# Designing a minibinder for a Zn-ribbon domain-containing OB-fold protein

The target is a Zn-ribbon domain-containing OB-fold protein from Nitrospirota.

Target sequence: MARKKKEPRPDVVPFEIPDRIEMNYRYSYGGISPFFRAIKEEANLLGSRCARCKKTYLPPRINCSQCYRPTKWVPLGNEGTVITCTTVYYATSRFFSKTPFVCAYIRVDGADTLLLQNIILDDVTQARPGIRVRALFRPERKGEMADFYFVPV

Starting binder: GKEVDPEKVQKAMEVLEKVEDPEAIKTLAKEMKGMNPAEQYIILMFAQFAGVGEELFEKLINN

Structure prediction before any mutation:
């Protein structure tokens, strides 16, 4: 399959799952709605930082996991390093429209925790720990994890 | 490769909504070892926002 073909916006998005599964149950993001709002409105990754423990969370936390004090929101960059990843070769379900795809825990620069997200690349065998990646945001966003994905730098 | 079983994923989501019991996370990790990678990924995606994603992932990869 030629990756140079300009497909319309890819439907391979791991975050569609909340909408589809939530048809049968409710899920609340509570106090981390600024994270999803930053994705939707600013195409930006918003972490949270405990200044006391000097730990920056992405995904964000409202309170520090160590000292339990409130954190402060901090914008982060779009680049990071893959820490671990796996390739899903066969997942013919309505949750994923295309295989193979790569999912990974990524340490975004400036964060002390890992963000789980999809990586899109032409050759999935190139996905391995240590590679550098950057976030790309879709032009039309709903405030969901499906609004962005990572690609190799 | 297997299709994603929606019932397995939904059951895991219900555990994640009630994640006040450390033994529930340990049990979920054991059950996840029998799931395919797509199912695991979906569950971990939700777990990262429930505040237990790192713990669940560590238990999943460390046997």
């Amino acid at each position: 399959m030629a990756r140079k073909k300009k497909e319309p916006r890819p439907d391979v998005v791991p975050f569609e799952i909340p909408d589809r599964i939530e048809m049968n149950y409710r899920y609340s993001y509570g106090g981390i709605s600024p994270f999803f709002r930053a994705i939707k409105e600013e195409a930006n990754l918003l972490g949270s930082r405990c200044a006391r423990c000097k730990k920056t969370y992405l995904p964000p936390r409202i309170n520090c996991s160590q000292c339990y004090r409130p954190t402060k929101w901090v914008p982060l960059g779009n680049e990071g390093t893959v820490i671990t990843c796996t390739t899903v070769y066969y997942a013919t379900s309505r949750f994923f429209s295309k295989t193979p795809f790569v999912c990974a825990y990524i340490r975004v620069d400036g964060a002390d925790t890992l963000l789980l997200q999809n990586i899109i690349l032409d050759d999935v065998t190139q996905a391995r720990p240590g590679i550098r990646v950057r976030a790309l945001f879709r032009p039309e966003r709903k405030g969901e994890m499906a609004d962005f994905y990572f690609v190799p730098v | 490769g297997k299709e994603v079983d929606p019932e397995k994923v939904q059951k895991a989501m219900e555990v994640l909504e009630k994640v006040e019991d450390p033994e529930a996370i340990k049990t979920l990790a054991k059950e996840m070892k029998g799931m395919n990678p797509a199912e695991q990924y979906i569950i971990l995606m939700f777990a990262q926002f429930a505040g237990v994603g790192e713990e669940l992932f560590e238990k999943l990869i460390n046997n």

All structures and binding effects here are model predictions, and experiments might show something different.

## The edges of the interface

What does G1S+A50K do to the starting design? Neither the binder's N-terminal G1 nor A50 in helix 3 keeps contact with the target. The new design is expected to be a stronger binder and becomes the running best. S1 grazes target Y90 and K50 grazes target S28. Elsewhere, binder P37, Y41 and E54 gain contacts with target V88, N118 and L114, respectively, so closer overall seating may explain the gain.

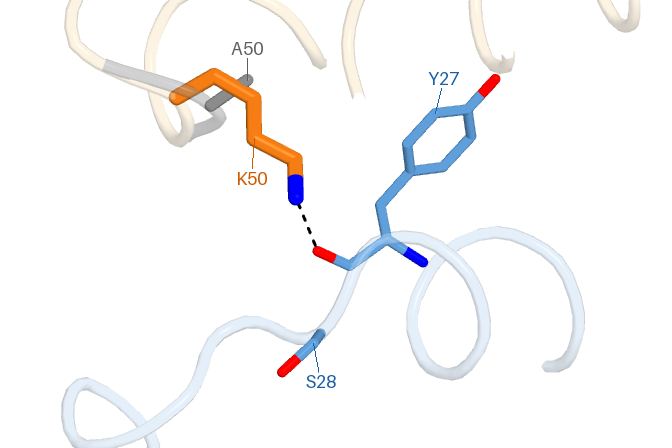
A50K near target Y27 and S28, with the old side chain gray, the new one orange and target residues blue. These views use one predicted model apiece and draw its polar contacts as dashes; only those that persist from model to model count as bonds in the text.

## Helix 1 and the start of helix 3

How does Q10R+A12L+L16F+P37W fare? Binder Q10, A12 and L16 in helix 1 have no lasting target contacts, while P37 in helix 3 rests on target V88. This design is expected to be a weaker binder than the running best. R10 reaches target N24 and W37 adds target C103, but binder Y41 loses target F101. The bulky tryptophan may crowd Y41.

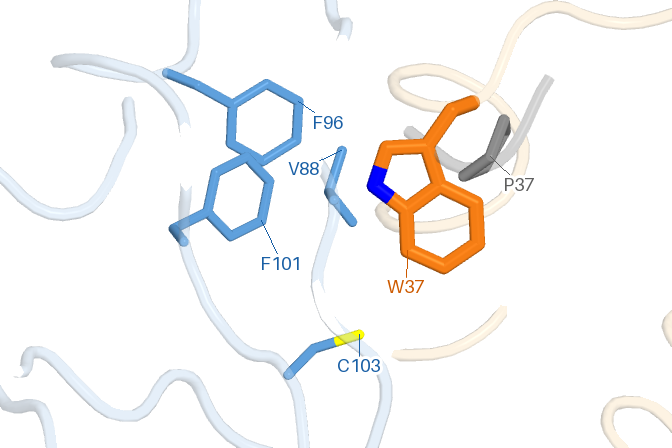
P37W beside target V88, F96, F101 and C103.

What about the same tryptophan in M13N+E14Q+P37W+E54K? Binder M13 and E14 are free of the target, P37 meets V88, and E54 in helix 4 lies against target L114 and hydrogen-bonds to its backbone. Again a weaker binder is expected. The pose shifts, W37 spreads over target V88, F96, F101 and C103, and the backbone of K54 bonds to target Y105. Binder Y41 loses F101, as in the other P37W design, and binder F49 loses target M145. The tryptophan's contacts may come at its neighbors' expense.

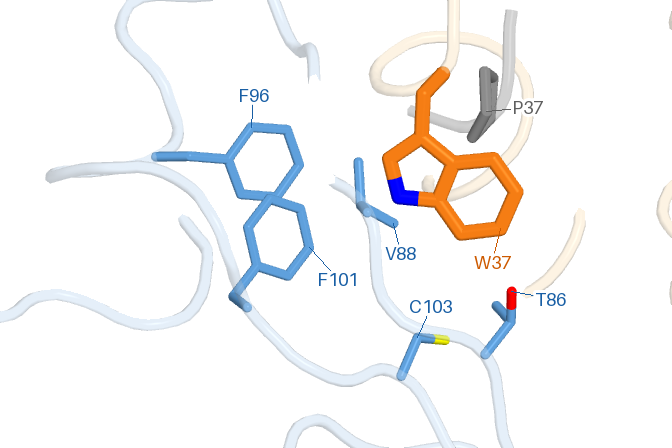
P37W among target T86, V88, F96, F101 and C103.

## The aromatic residues of helix 3

What follows from P6A+A38M+F49H? Binder P6 makes no regular contact, A38 sits against target F96, and F49 nestles among target Y29, I32, F35, F36, P59 and M145. The design is expected to be a much weaker binder, and it cannot be placed reliably on the target. Polar histidine probably suits that hydrophobic pocket poorly, though methionine could also be too large at 38.

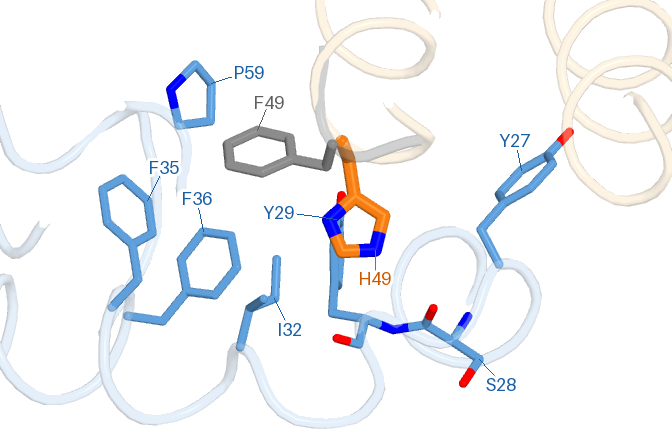
F49H near target Y29, I32, F35, F36 and P59, with the variant overlaid on the earlier design's pose.

How does E14W+E17F+F49L+F57I compare? Binder E14 and E17 do not engage the target, F49 fills its pocket, and F57 in helix 4 lies on target T84 and Y105. A much weaker binder is expected, with no dependable pose. Leucine and isoleucine remain hydrophobic but lack the broad face of phenylalanine, so shape may matter at either site.

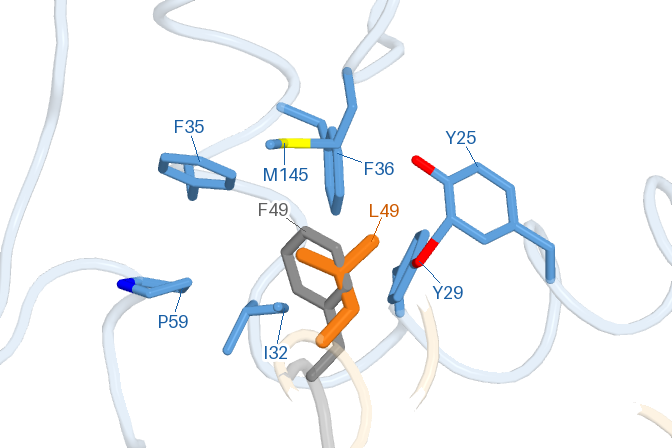
F49L with target Y29, I32, F35, F36, P59 and M145.

What is the effect of E3D+Y41H? Binder E3 touches target T92. Binder Y41 contacts target F15, F101, C103, L116 and N118, with hydrogen bonds to Q117 and N118. The pair is expected to make a weaker binder. D3 only brushes target Y90. H41 still bonds to N118, but otherwise meets just target F96 and C103, suggesting that the smaller ring covers too little hydrophobic surface.

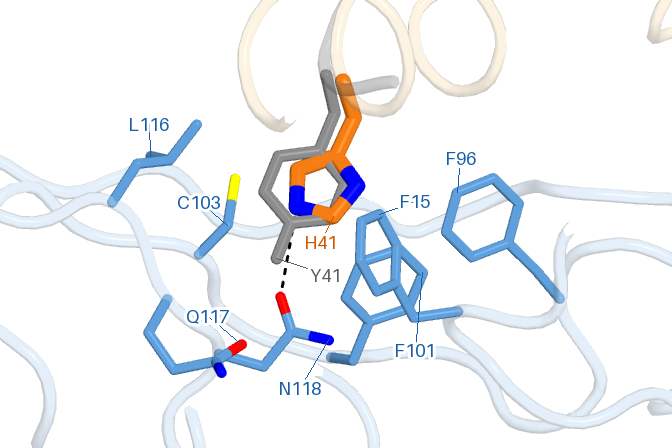
Y41H among target F15, F96, F101, C103, L116, Q117 and N118.

Where does M13V+E17I+F46Y+G51Y lead? Binder M13 and E17 stay off the target, F46 in helix 3 leans on target Y29, and G51 in the following loop skims target R61. The result is expected to be a weaker binder. Y46 meets target Y25 and bonds to the backbone of target I21, while Y51 still only skims R61. Binder Y41 loses its bond to the N118 backbone, which may outweigh the new bond. Losing a flexible loop glycine could also carry a cost.

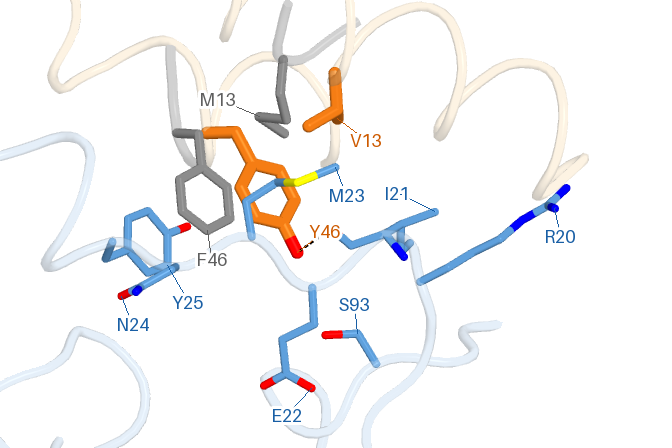
F46Y and M13V near target I21, M23, N24 and Y25.

What happens with E14Q+L44I+F49Y? Binder E14 has no partner, L44 in helix 3 lightly touches target Y105 and L116, and F49 occupies the pocket around target F35 and F36. This is expected to be a much weaker binder, and no trustworthy pose emerges. The pocket may have no room or partner for a tyrosine hydroxyl, although the branched isoleucine could also disturb the helix.

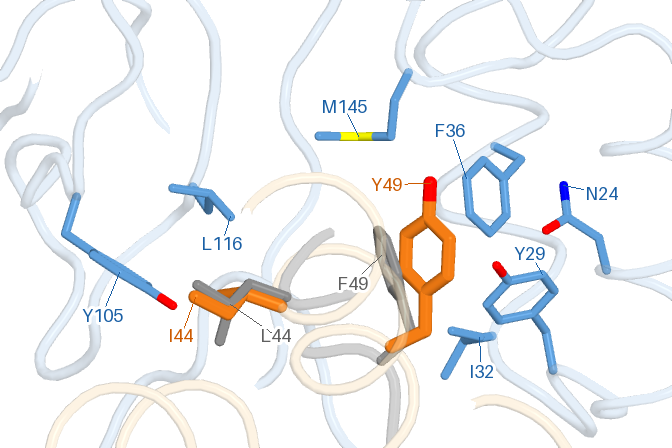
F49Y and L44I near target I32, F36, Y105, L116 and M145, with the variant overlaid on the earlier design's pose.

## The two ends of the binder

What does P6E+I61Q+N62S change? Binder P6, in helix 1, and I61 and N62, near the C-terminus, all lack lasting target contacts. The design is expected to be a stronger binder, and all three substitutions enter the running best. E6 forms a salt bridge with target R94, while Q61 and S62 stay clear. That charge pairing is the likeliest source of the gain, which comes even though binder V4 loses target F95 and binder Y41 and M45 lose target F15.

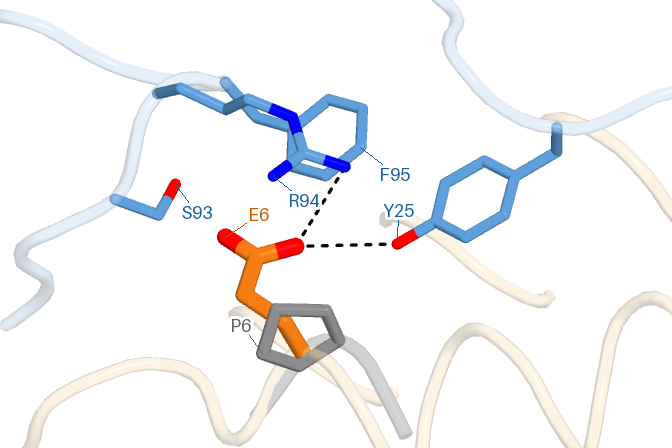
P6E beside target Y25, S93, R94 and F95.

How does K2P+T27A perform? Binder K2 brushes the target loop at Y90, A91 and T92, and T27 in helix 2 is uninvolved. It is expected to be about as strong a binder as the running best, which stays unchanged. P2 settles against Y90 and makes a backbone-to-backbone hydrogen bond with T92. The contacts do not explain why this brings no gain.

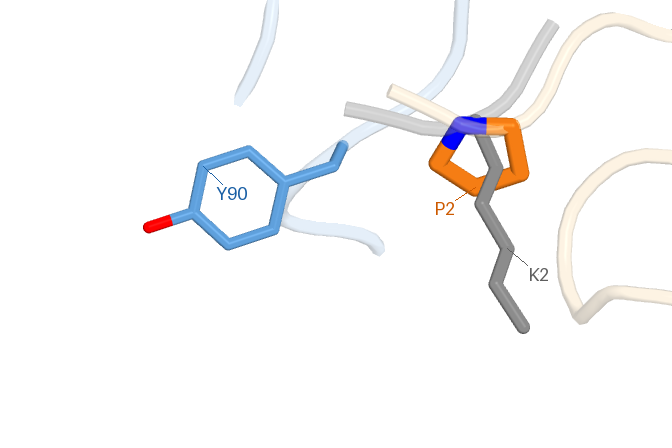
K2P next to target Y90.

And K2R+S62N? Binder K2 has the same light touch on that loop, and S62 has no partner. Neither a stronger nor a weaker binder is expected, so the pair is not kept. R2 grazes the same residues, as might be expected from one long, positive side chain replacing another. Helix 1 gains contacts with target R26 and Y27, to no evident benefit.

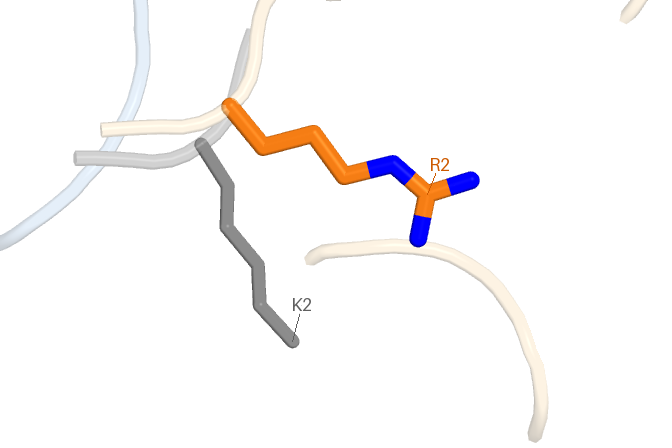
K2R, with no target residue close enough to be drawn.

What comes of K2P+Q10K+P22E+E58A? Binder K2 skims the Y90 loop and Q10 skims target Y25, while P22 in helix 2 and E58 in helix 4 make no sustained contact. This combination is expected to be a stronger binder and takes over as the running best. P2 again meets Y90 and bonds to T92, and the other new residues stay off the target. Binder V4 regains F95, and Y41 and M45 regain F15. Those restored contacts may explain the gain. Since K2P+T27A made no difference, proline alone cannot be credited.

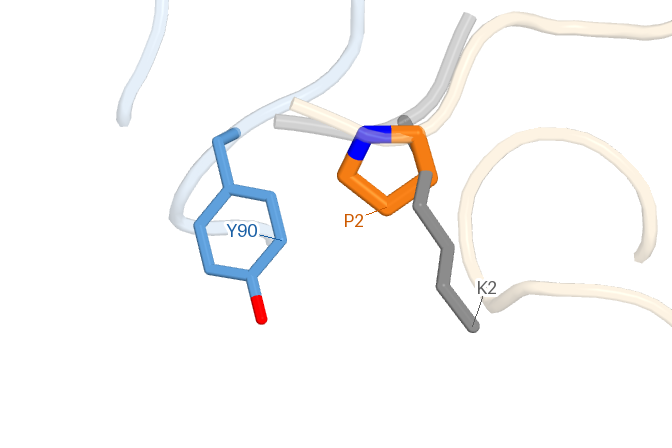
K2P alongside target Y90.

## The contact face of helix 3

What does K11E+P37A+F46A do? Binder K11 is not engaged, P37 now only brushes target V88, and F46 only brushes target I17. An equally strong binder is expected, and the running best stands. A37 still grazes V88, while A46 meets target Y25 and bonds through its backbone to target Y29. Neither the proline nor this phenylalanine ring seems essential.

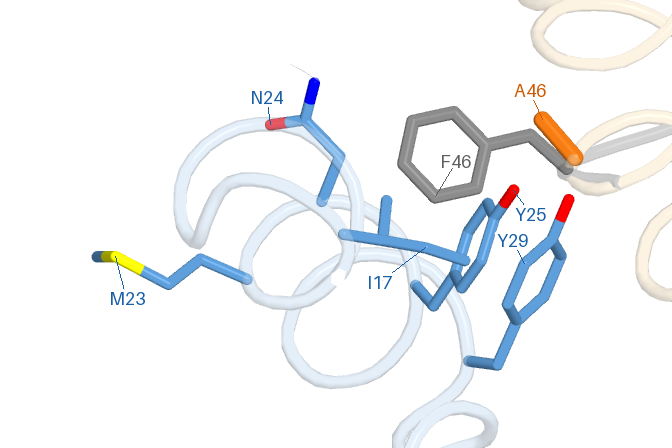
F46A near target I17, M23, N24, Y25 and Y29.

How does V4N+E14D+Y41F turn out? Binder V4 lies against target S93 and F95, and E14 skims target M23. Binder Y41 sits among target F15, F96, F101, C103, L116 and N118 and hydrogen-bonds to N118. The design is expected to be a weaker binder. N4 and D14 hold no contacts, and F41 keeps most of its neighbors but loses F101 and the bond. Either the missing hydroxyl or the loss of hydrophobic valine could be responsible.

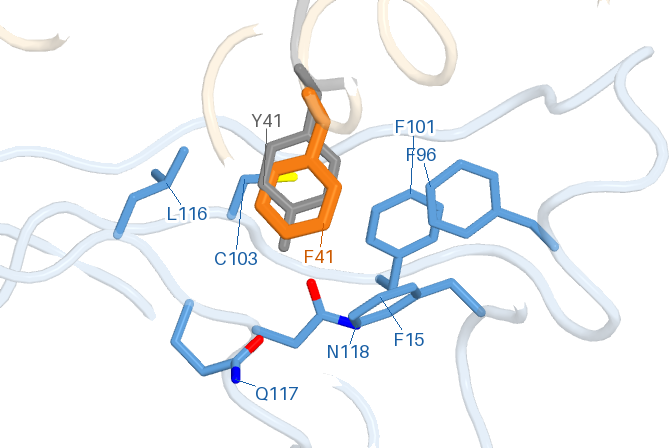
Y41F among target F15, F96, F101, C103, L116, Q117 and N118.

What about Y41W+F46Y+F49L? Binder Y41 bonds to N118 within its hydrophobic site, F46 grazes I17, and F49 contacts target I32, F35, F36, P59 and M145. Here too, a weaker binder is expected. W41 keeps the tyrosine's neighbors but not its bond, Y46 meets target I21, and L49 leaves the pocket for target Y25 and Y29. The vacated pocket and the lost bond are both plausible causes.

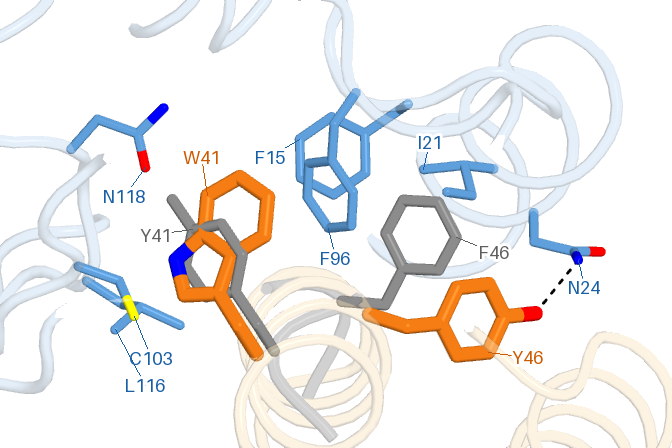
Y41W and F46Y with target F15, I21, F96, C103, L116 and N118.

## Position 6 and the contacts of helices 3 and 4

What results from E6P+A38L+Q48A+F49Q? Binder E6 pairs with target R94 and touches F95, and A38 meets target F96. Binder Q48 contacts target P59 and L116 and bonds to the L116 backbone, beside F49 in its pocket. The design is expected to be a much weaker binder, with no reliable placement. It removes the side chains behind a salt bridge and a hydrogen bond and makes the pocket residue polar, so several losses probably add up.

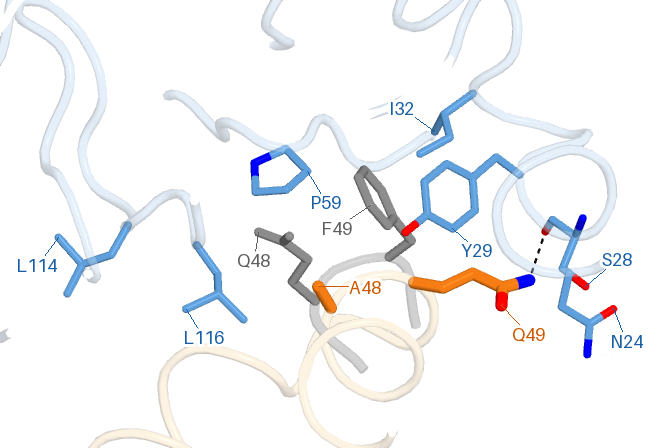
F49Q and Q48A near target Y29, I32, P59, L114 and L116.

How does E6F+M13I+L44V+E54Q fare? Binder E6 pairs with R94, M13 rests on target M23, L44 skims target Y105 and L116, and E54 bonds to the backbone of target L114. A much weaker binder is expected. The pose shifts, with F6 turning to target I17, P18 and I21. Q54 touches Y105 and L114 without the bond, and binder P2, V4 and Y41 lose target Y90, S93 and F96, respectively. The new hydrophobic contacts apparently cannot replace the polar ones that helped position the binder.

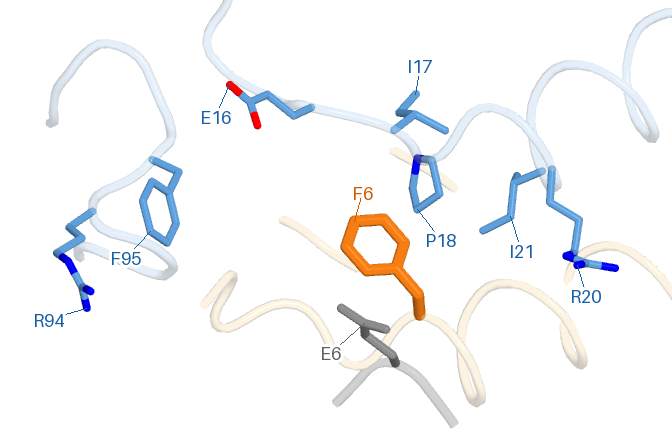
F6, introduced by E6F, near target I17, P18, I21, R94 and F95.

What does E6W+Q48F+F49Y+E54L bring? Binder E6 holds the R94 salt bridge, Q48 and E54 bond to the target backbone at L116 and L114, and F49 fills the pocket. This design is expected to be a much weaker binder. It adopts a different pose, in which W6 meets target A91 and S93, F48 and L54 take over the pocket, and Y49 has no stable contact. Without those polar side chains, the hydrophobic face probably has little to keep it in register.

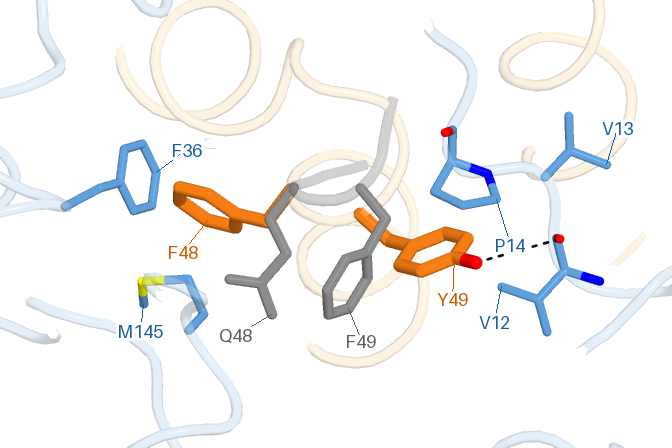
F49Y and Q48F near target V12, V13, P14, F36 and M145, with the old binder overlaid on the new pose.

## What this target wants from a binder

The best design overall carries G1S+K2P+P6E+Q10K+P22E+A50K+E58A+I61Q+N62S. It is expected to be a much stronger binder than the starting design, and its interface is predicted with confidence.

Final binder: SPEVDEEKVKKAMEVLEKVEDEEAIKTLAKEMKGMNPAEQYIILMFAQFKGVGEELFAKLQSN

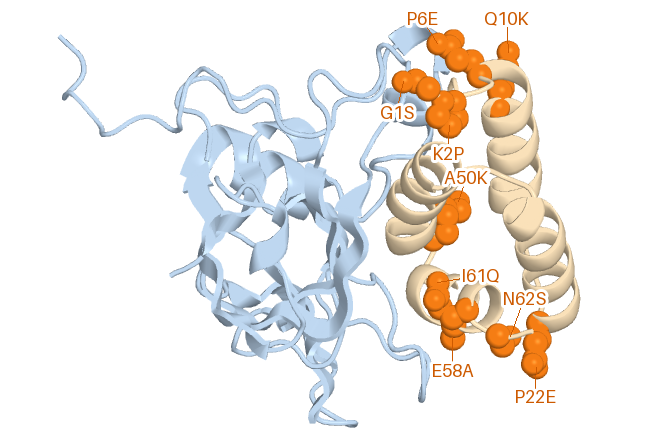
The final complex, with the target pale blue, the binder pale orange and side chains that differ from the start as orange spheres.

The predictions favor keeping the contact face of helix 3 intact. Binder position 49 prefers phenylalanine, in the pocket of target I32, F35, F36, P59 and M145. Position 41 prefers tyrosine, which both covers hydrophobic surface and bonds to target N118. Every design that replaced either is expected to be a weaker binder, though other substitutions always came along. Small A38 and hydrophobic I42 and M45 complete this face against target F15, F95, F96, L116 and M145, and binder F57 covers target Y105.

Around that core, the predictions favor polar side chains with specific partners: binder E6 for target R94, and Q48 and E54 for the target backbone at L116 and L114. Binder P2 and V4 fit the target loop from Y90 to F95, and positions 37 and 46 appear to tolerate alanine. The predictions argue against bulky residues at 37 or 38, replacing the ring at 41 or 49, and trading those polar contacts for extra hydrophobic surface.